# Editing a minibinder against PqqD

Target, coenzyme PQQ synthesis protein D (PqqD) from Eubacteriales: MIRKDLTIRYACGSYWIISTDVHLCTDASYHAPVMTNEAGYHIWNCLKKHFSIEETAETISGLYHISYENALQDTKEFILLLKQNGCMEEL

Starting minibinder, 66 residues: SLFNEWANGIMGKAPGMSKKTWIRLFKKLLRKMQKKLKKKLKKKATEETKESAKIIKLLFKILDAQ

Computed backbone of the complex, before any changes:
């Protein structure tokens, strides 16, 4: 699950995943901000709604008119990026 | 894939990159964006460009807290 203290903001043509909790910004495993594109914003929204990776991939597949398998790969890549940057709860 | 341009469209810390290197590269990007925003603000200050300037300042503040 995405950490509850994270928010996403639009600026300069990009979306920015940032923390509103100052204490968590100093965590050595946490590397906010993360910059993403519109596709990442939509994946973020699905995950914040507690969609599974499969439900997210179905949504992305329909939205961008790409195969389910490609959308699933993209969703997994986005989740991996979030994990590597300390943006996910429950390890 | 939607993220094939990972280095061009999405930016987080890469595995194996030091935190110091990541902060330096990210600040370099933010300075480029800030420079571009500064030009837009001189020509035409919109609510969107003013809000973007606030977010960029916040991003520098977050990076400085790392």
């Amino acid at each position: 699950m995405i950490r509850k203290d994270l928010t996403i903001r639009y600026a300069c043509g990009s979306y920015w995943i940032i923390s509103t909790d100052v204490h968590l910004c100093t965590d050595a495993s946490y590397h906010a901000p993360v910059m993403t594109n519109e596709a990442g914003y939509h994946i973020w929204n699905c995950l914040k709604k507690h969609f599974s990776i499969e439900e997210t991939a179905e949504t992305i597949s329909g939205l961008y008119h790409i195969s389910y398998e490609n959308a699933l790969q993209d969703t997994k890549e986005f989740i991996l990026l979030l994990k590597q940057n300390g943006c996910m709860e429950e390890l | 894939s939607l993220f094939n341009e990972w280095a061009n469209g999405i930016m987080g810390k890469a595995p194996g990159m030091s935190k110091k290197t990541w902060i330096r590269l990210f600040k370099k990007l933010l300075r480029k964006m800030q420079k571009k925003l500064k030009k837009k603000l001189k020509k035409k200050a919109t609510e969107e460009t003013k809000e973007s300037a606030k977010i960029i300042k916040l991003l520098f503040k977050i990076l400085d807290a790392q």

The binder has an N-terminal loop and two helices. The loop runs from a largely hydrophobic target patch (A39, I43, Y64, F78) along the strand carrying target M35 and T36. The helices cover target A11, C12, W16, I18 and P33.

All structures and binding outcomes here are predictions, with no measured affinities behind them. Each round edits the incumbent, the best design so far, and is compared with it.

## Round 1: L59I

L59I leaves predicted binding unchanged. In helix 2, isoleucine rests against target W16 and P33 just as leucine does, suggesting that either branching pattern suits this nonpolar surface. The incumbent keeps L59.

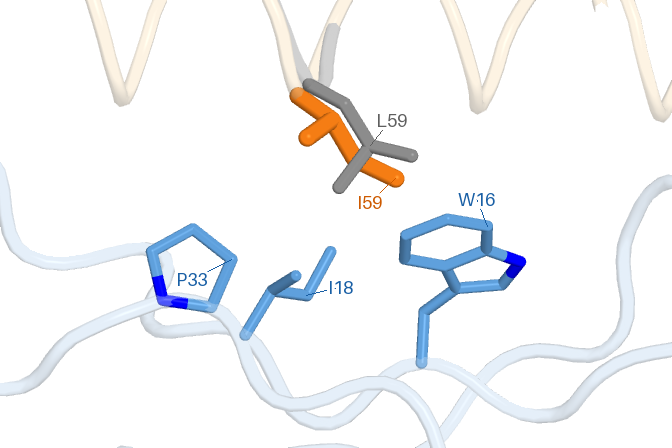
L59I near target W16, I18 and P33, with the old side chain gray, the new one orange and target residues blue. Here and below, any dashes link polar atoms that lie close in one sampled model; the description keeps to bonds found in a majority of the models.

## Round 2: I56A and L58F

Together, I56A and L58F sharply reduce predicted binding. In the incumbent's helix 2, I56 meets target C12 and L58 meets target I18. The variant cannot be placed reliably. Lost packing at alanine or crowding by phenylalanine could be responsible, and both edits are dropped.

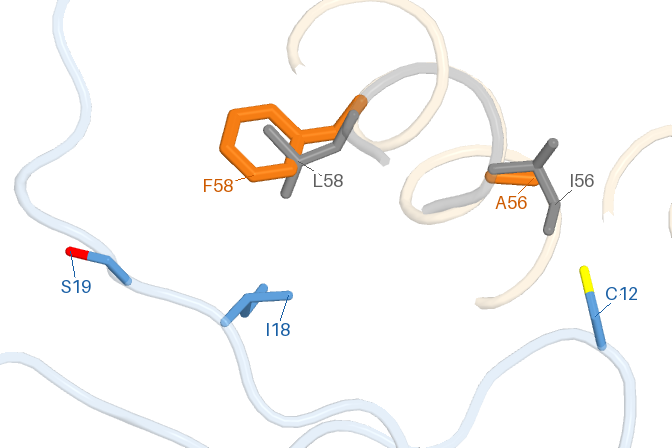
I56A and L58F with target C12, I18 and S19.

## Round 3: L2G and K19E

Predicted binding is reduced by L2G with K19E. Binder L2 lies against target A39, Y64, I66 and D74, and its backbone hydrogen-bonds to target N37 and D74. Glycine only grazes N37. In helix 1, E19 loses lysine's faint contact with target A28, while binder P15 leaves target Q84. A looser loop may be the cause, though the charge reversal could contribute. Neither edit is kept.

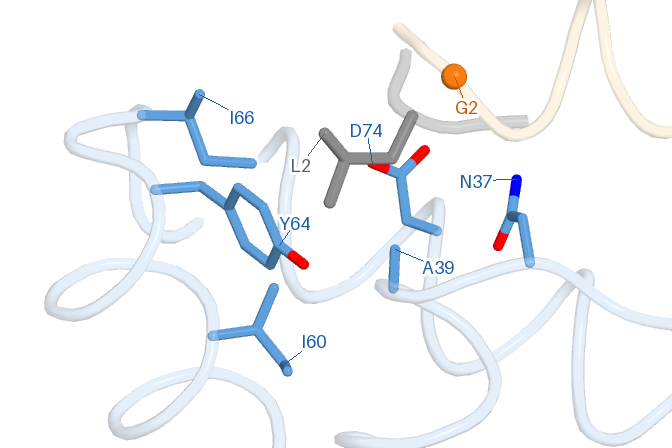
L2G with target N37, A39, I60, Y64, I66 and D74.

## Round 4: L2A

With L2A, predicted binding is unchanged. Alanine retains only the contact with target Y64, while binder I62 gains one with target A32. Leucine's bulk therefore seems dispensable, although the incumbent retains it.

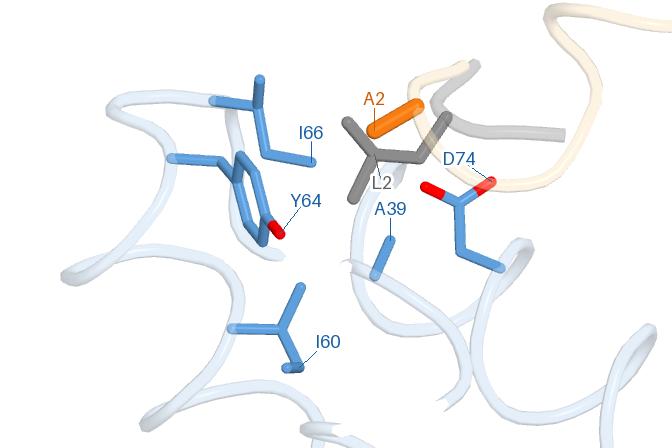
L2A with target A39, I60, Y64, I66 and D74.

## Round 5: F3P

F3P makes no appreciable difference to predicted binding. Binder F3 nestles among target A39, G40, I43, D74 and F78, whereas proline finds no lasting partner, and binder S1 and L2 each lose a hydrogen bond. Binder W6, however, now reaches target I43 and D74 and bonds through its backbone to target N37. One aromatic residue may be substituting for another. F3 stays.

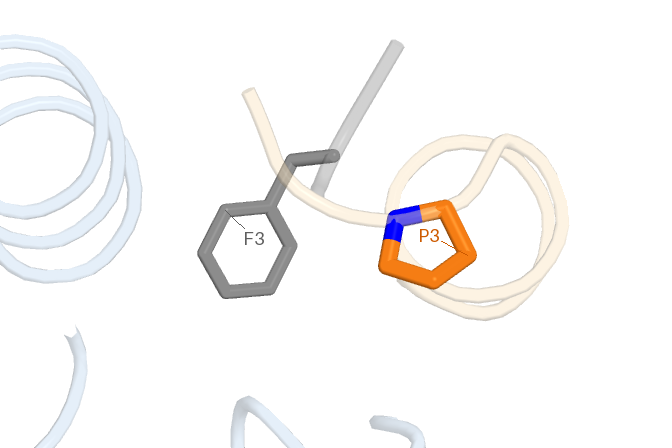
F3P, with the old binder laid onto the new pose and no target residue close enough to draw.

## Round 6: L63M

Predicted binding holds level after L63M. Near the end of helix 2, leucine sits against target P33, while methionine only brushes it and neighboring A32. Binder W22 also loses P33, but new contacts from binder G9 and I10 to target N37 and V34 may compensate. The edit is not adopted.

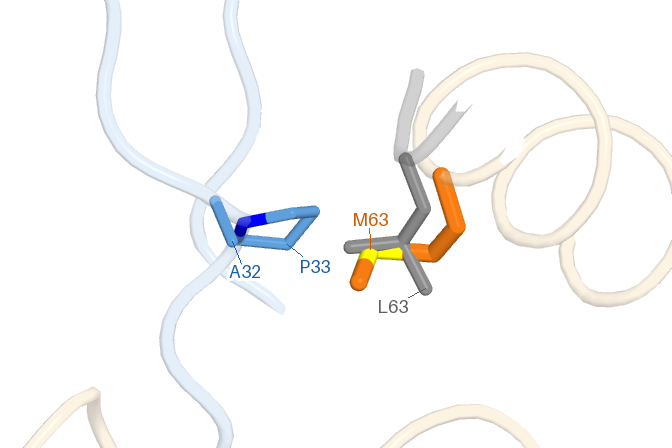
L63M with target A32 and P33.

## Round 7: K13R and E51R

The pair K13R and E51R leaves predicted binding unchanged. In the binder loop, R13 preserves lysine's packing against target H31 and its backbone hydrogen bond to target N85, and adds a bond to H31. In helix 2, R51 loses glutamate's marginal contact with target R9, plausibly through charge repulsion. The incumbent stands.

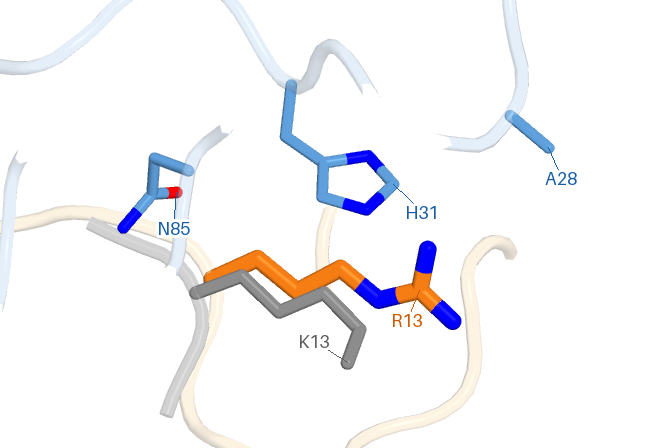
K13R with target A28, H31 and N85.

## Round 8: I10T

I10T improves predicted binding. Threonine keeps this loop position's contacts with target T36 and L81 and adds a hydrogen bond to T36. Binder I62 also picks up target A32. A side chain that is still β-branched but carries a hydroxyl seems to suit this partly polar spot. The variant becomes the incumbent.

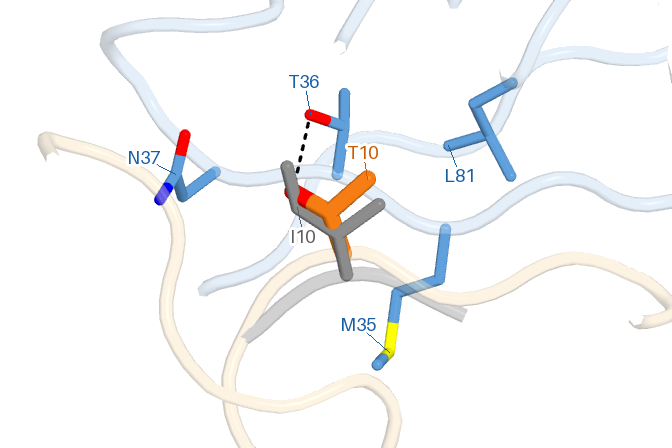
I10T with target M35, T36, N37 and L81.

## Round 9: M11I and G12I

Predicted binding is greatly reduced with M11I and G12I. Binder M11 lies against target M35 and pairs with it backbone to backbone, whereas I11 merely skims target P33. Binder G12 lightly touches target V34, L81 and N85, and I12 settles against N85 alone. Binder L2, P15 and L29 lose contacts too. Adjacent β-branched residues may force the loop off the target strand. Both edits are discarded.

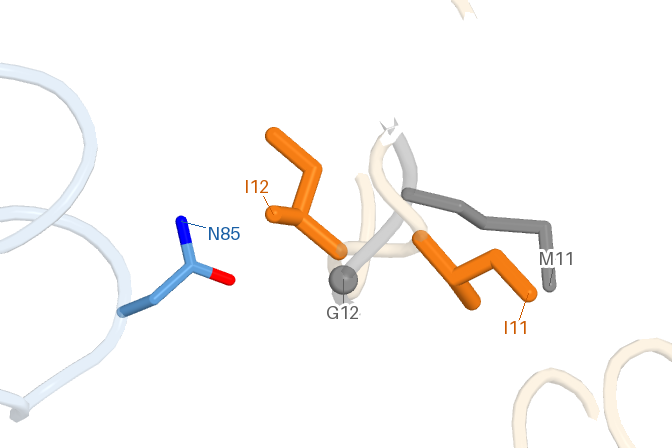
M11I and G12I with target N85, the old binder laid onto the new pose.

## Round 10: S52V

S52V alone strongly reduces predicted binding. In helix 2, serine fits against target A11 and hydrogen-bonds to the backbone of target C12. Valine lacks the hydroxyl and adds a branch that may crowd this spot, but the variant's placement is too uncertain to confirm that. S52 remains.

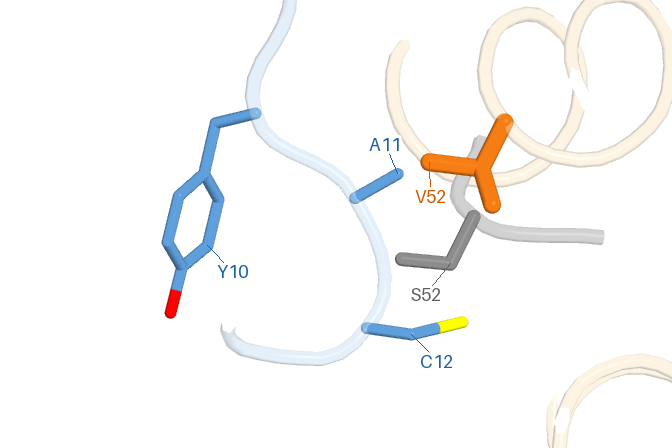
S52V with target Y10, A11 and C12.

## Round 11: S1Y and T10W

Combining S1Y and T10W gives much reduced predicted binding. Binder Y1 replaces serine's hydrogen bond to target D74 with a backbone one and reaches target I66 and N70. Binder W10 loses the hydrogen bond to target T36, still touches T36 and L81, and adds target F78. The broader packing does not explain the decline, though the loop may accommodate large rings poorly. Neither edit carries forward.

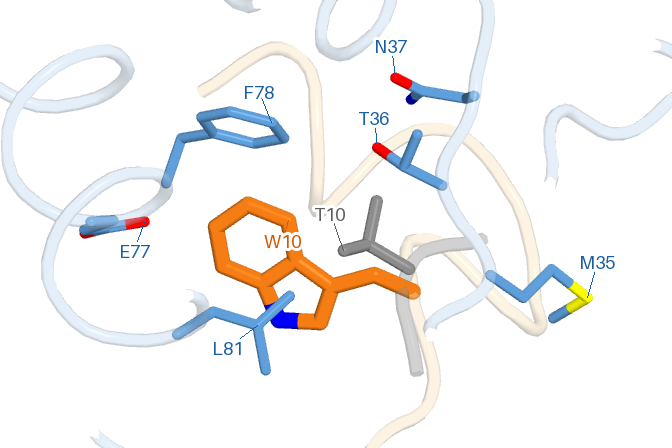
T10W with target M35, T36, N37, E77, F78 and L81.

## Round 12: K13L

After K13L, predicted binding is reduced. The backbone hydrogen bond to target N85 survives, but contact with target H31 disappears. Elsewhere, binder I62 leaves target A32 and binder L58 gains target I18. Since arginine is tolerated in round 7, reaching H31 may take a long side chain with a polar tip. K13 is retained.

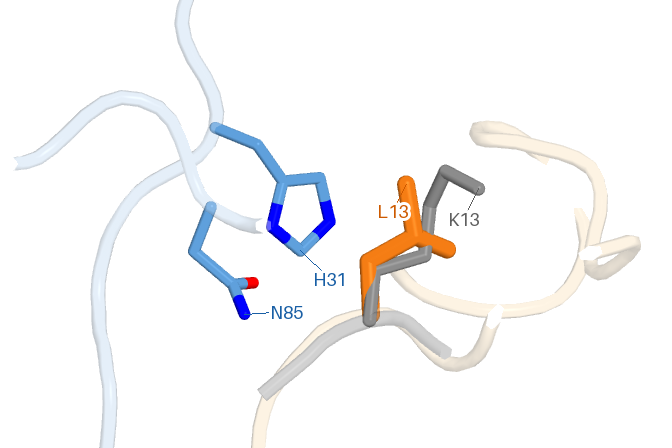
K13L with target H31 and N85.

## Round 13: M11K and S52A

Predicted binding is unchanged by M11K with S52A. Binder K11 maintains both backbone pairing and packing with target M35, its unbranched chain perhaps imitating methionine. Binder A52 stays against target A11 without the bond to target C12, while binder F26 and L37 lose target W16 and C12, respectively. This points to size, more than the missing hydroxyl, as valine's problem in round 10. The incumbent stays as it is.

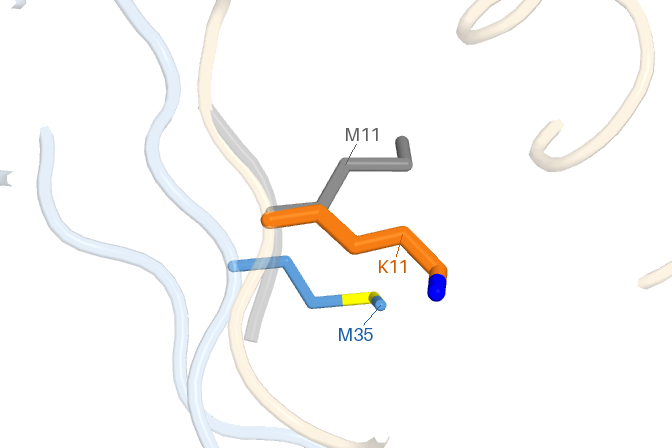
M11K with target M35.

## Round 14: F26K and T49A

With F26K and T49A, predicted binding is improved. In helix 1, F26 presses against target W16, P33 and M35, which lysine only brushes. Position 49 in helix 2 has no persistent target contact before or after.

The binder loop also changes partners: W6 gains target M35 and T36, M11 gains T36, and T10 loses both its packing and its hydrogen bond there. Removing the ring may let the loop settle differently, and alanine may favor helix 2, but neither edit is tested alone. Both join I10T in the new incumbent.

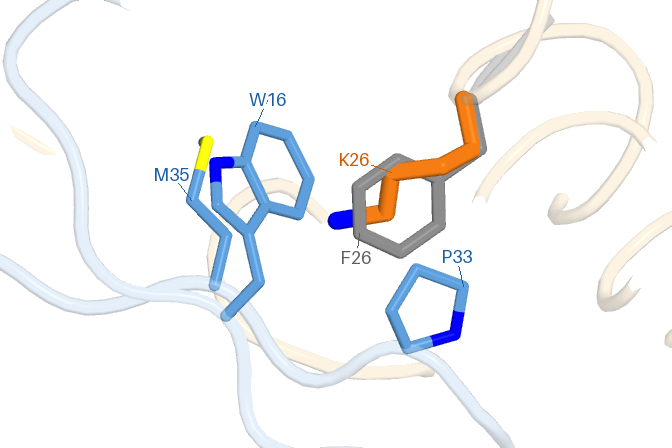
F26K with target W16, P33 and M35.

## Round 15: E48V

E48V brings a large reduction in predicted binding. The glutamate in helix 2 lies against target Y10, and the valine variant has no dependable bound arrangement. Shorter reach or valine's lower helix propensity could account for this. E48 is kept.

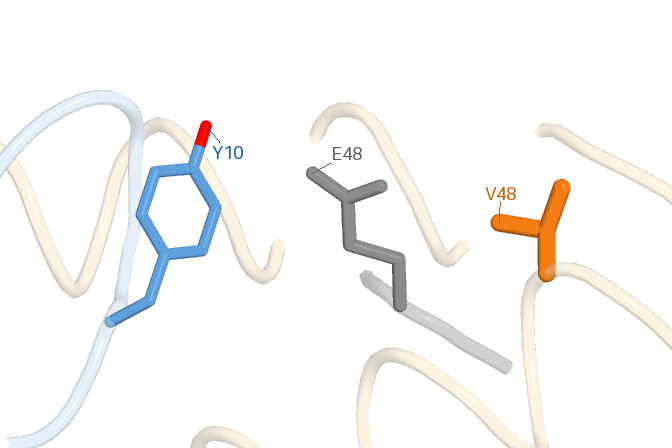
E48V with target Y10, the variant laid onto the earlier design's pose.

## Round 16: W22A

Predicted binding is severely reduced by W22A. In helix 1, tryptophan covers target H31 and A32, which alanine cannot reach, and binder W6 and M11 lose some packing. New hydrogen bonds from binder K19 and K26 to the target backbone apparently cannot replace the broad indole surface. The edit is dropped.

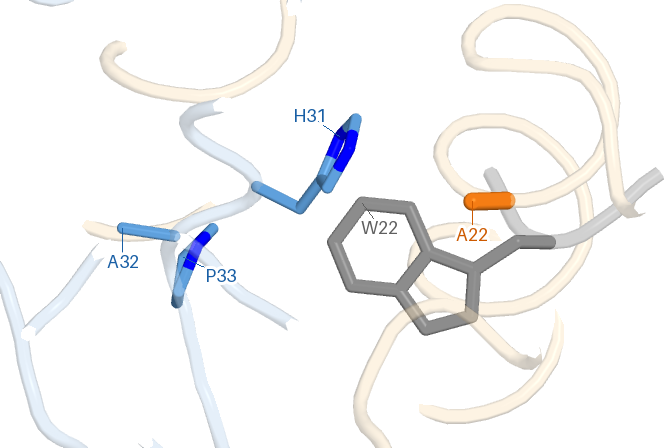
W22A with target H31, A32 and P33.

## Round 17: F3H and Q66F

F3H plus Q66F reduces predicted binding steeply. Binder F3 occupies the patch around target A39, I43 and F78, while the binder's terminal Q66 only skirts target C25 and Y30 to A32. The variant's contacts cannot be read with confidence. Polar histidine in a hydrophobic site is a plausible cause, but Q66F may share responsibility. Neither is adopted.

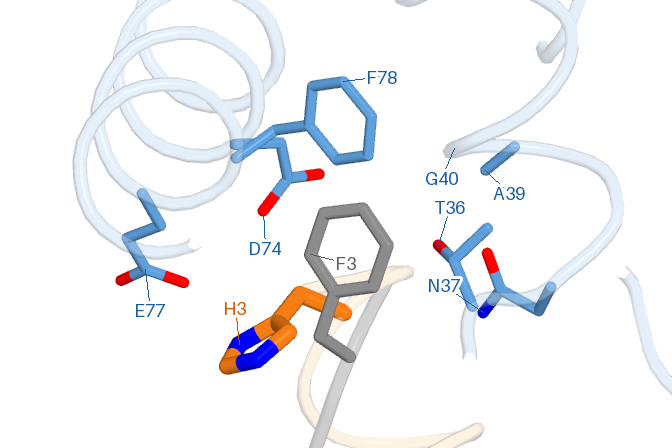
F3H with target T36, N37, A39, G40, D74, E77 and F78.

## Round 18: W6F and K13N

Under W6F and K13N, predicted binding is greatly reduced. Binder W6 spans target M35, T36 and N37, whereas phenylalanine just grazes N37. Binder N13 has only faint contact with target H31 and N85, without lysine's backbone hydrogen bond. Binder M11 also loses target T36, F78 and L81, although binder K26 gains bonds to the target backbone. The two smaller side chains together appear to loosen the loop, and the incumbent holds.

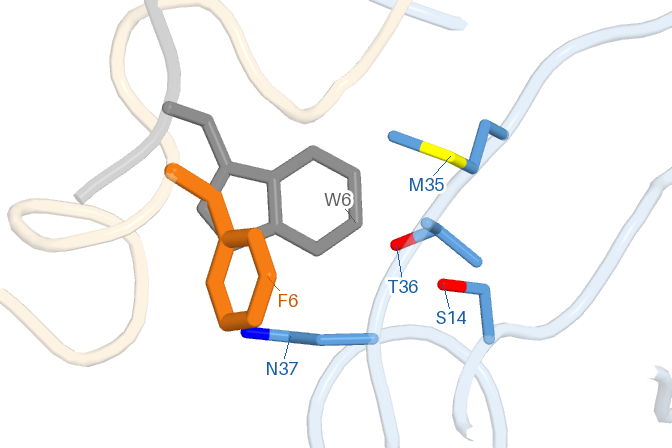
W6F with target S14, M35, T36 and N37.

## Final design: I10T, F26K and T49A

The round 14 incumbent is the best overall, with a confidently modelled interface and predicted binding greatly improved over the start.

Final sequence: SLFNEWANGTMGKAPGMSKKTWIRLKKKLLRKMQKKLKKKLKKKATEEAKESAKIIKLLFKILDAQ

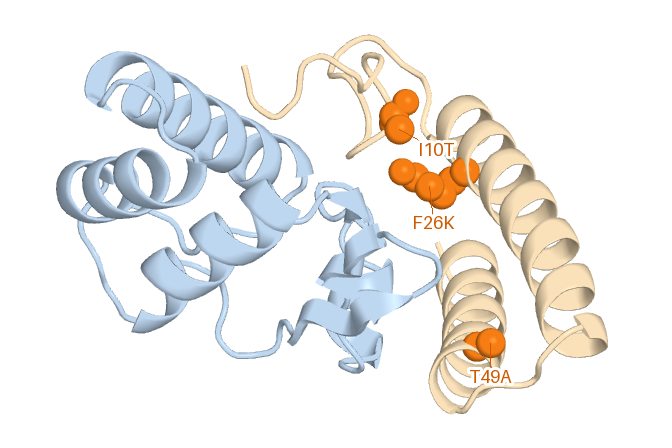
The final complex, with the target pale blue, the binder pale orange and the side chains changed by I10T, F26K and T49A as orange spheres.

## What this target wants from a binder

The predictions favor a binder loop held along target M35 to N37, with tryptophan at 6, a flexible, unbranched side chain at 11, glycine at 12, and lysine or arginine at 13 to reach target H31. Threonine is preferred to isoleucine at 10, although its hydrogen bond does not persist in the final design. Binder F3 fills the hydrophobic patch, but proline is tolerated there, possibly because W6 moves in. Alanine suffices at 2.

On the binder helices, they favor a large aromatic at 22, glutamate at 48 beside target Y10, a small residue at 52 against target A11, and aliphatic side chains at 56 and 59 facing target C12, W16 and P33. Lysine at 26 and alanine at 49 are favored as a pair.

The clearest edits to avoid are W22A, E48V, S52V and, less severely, K13L. Bulky replacements at binder positions 10 and 12, and the I56A and L58F pair, also look unfavorable, though that evidence comes only from combined edits.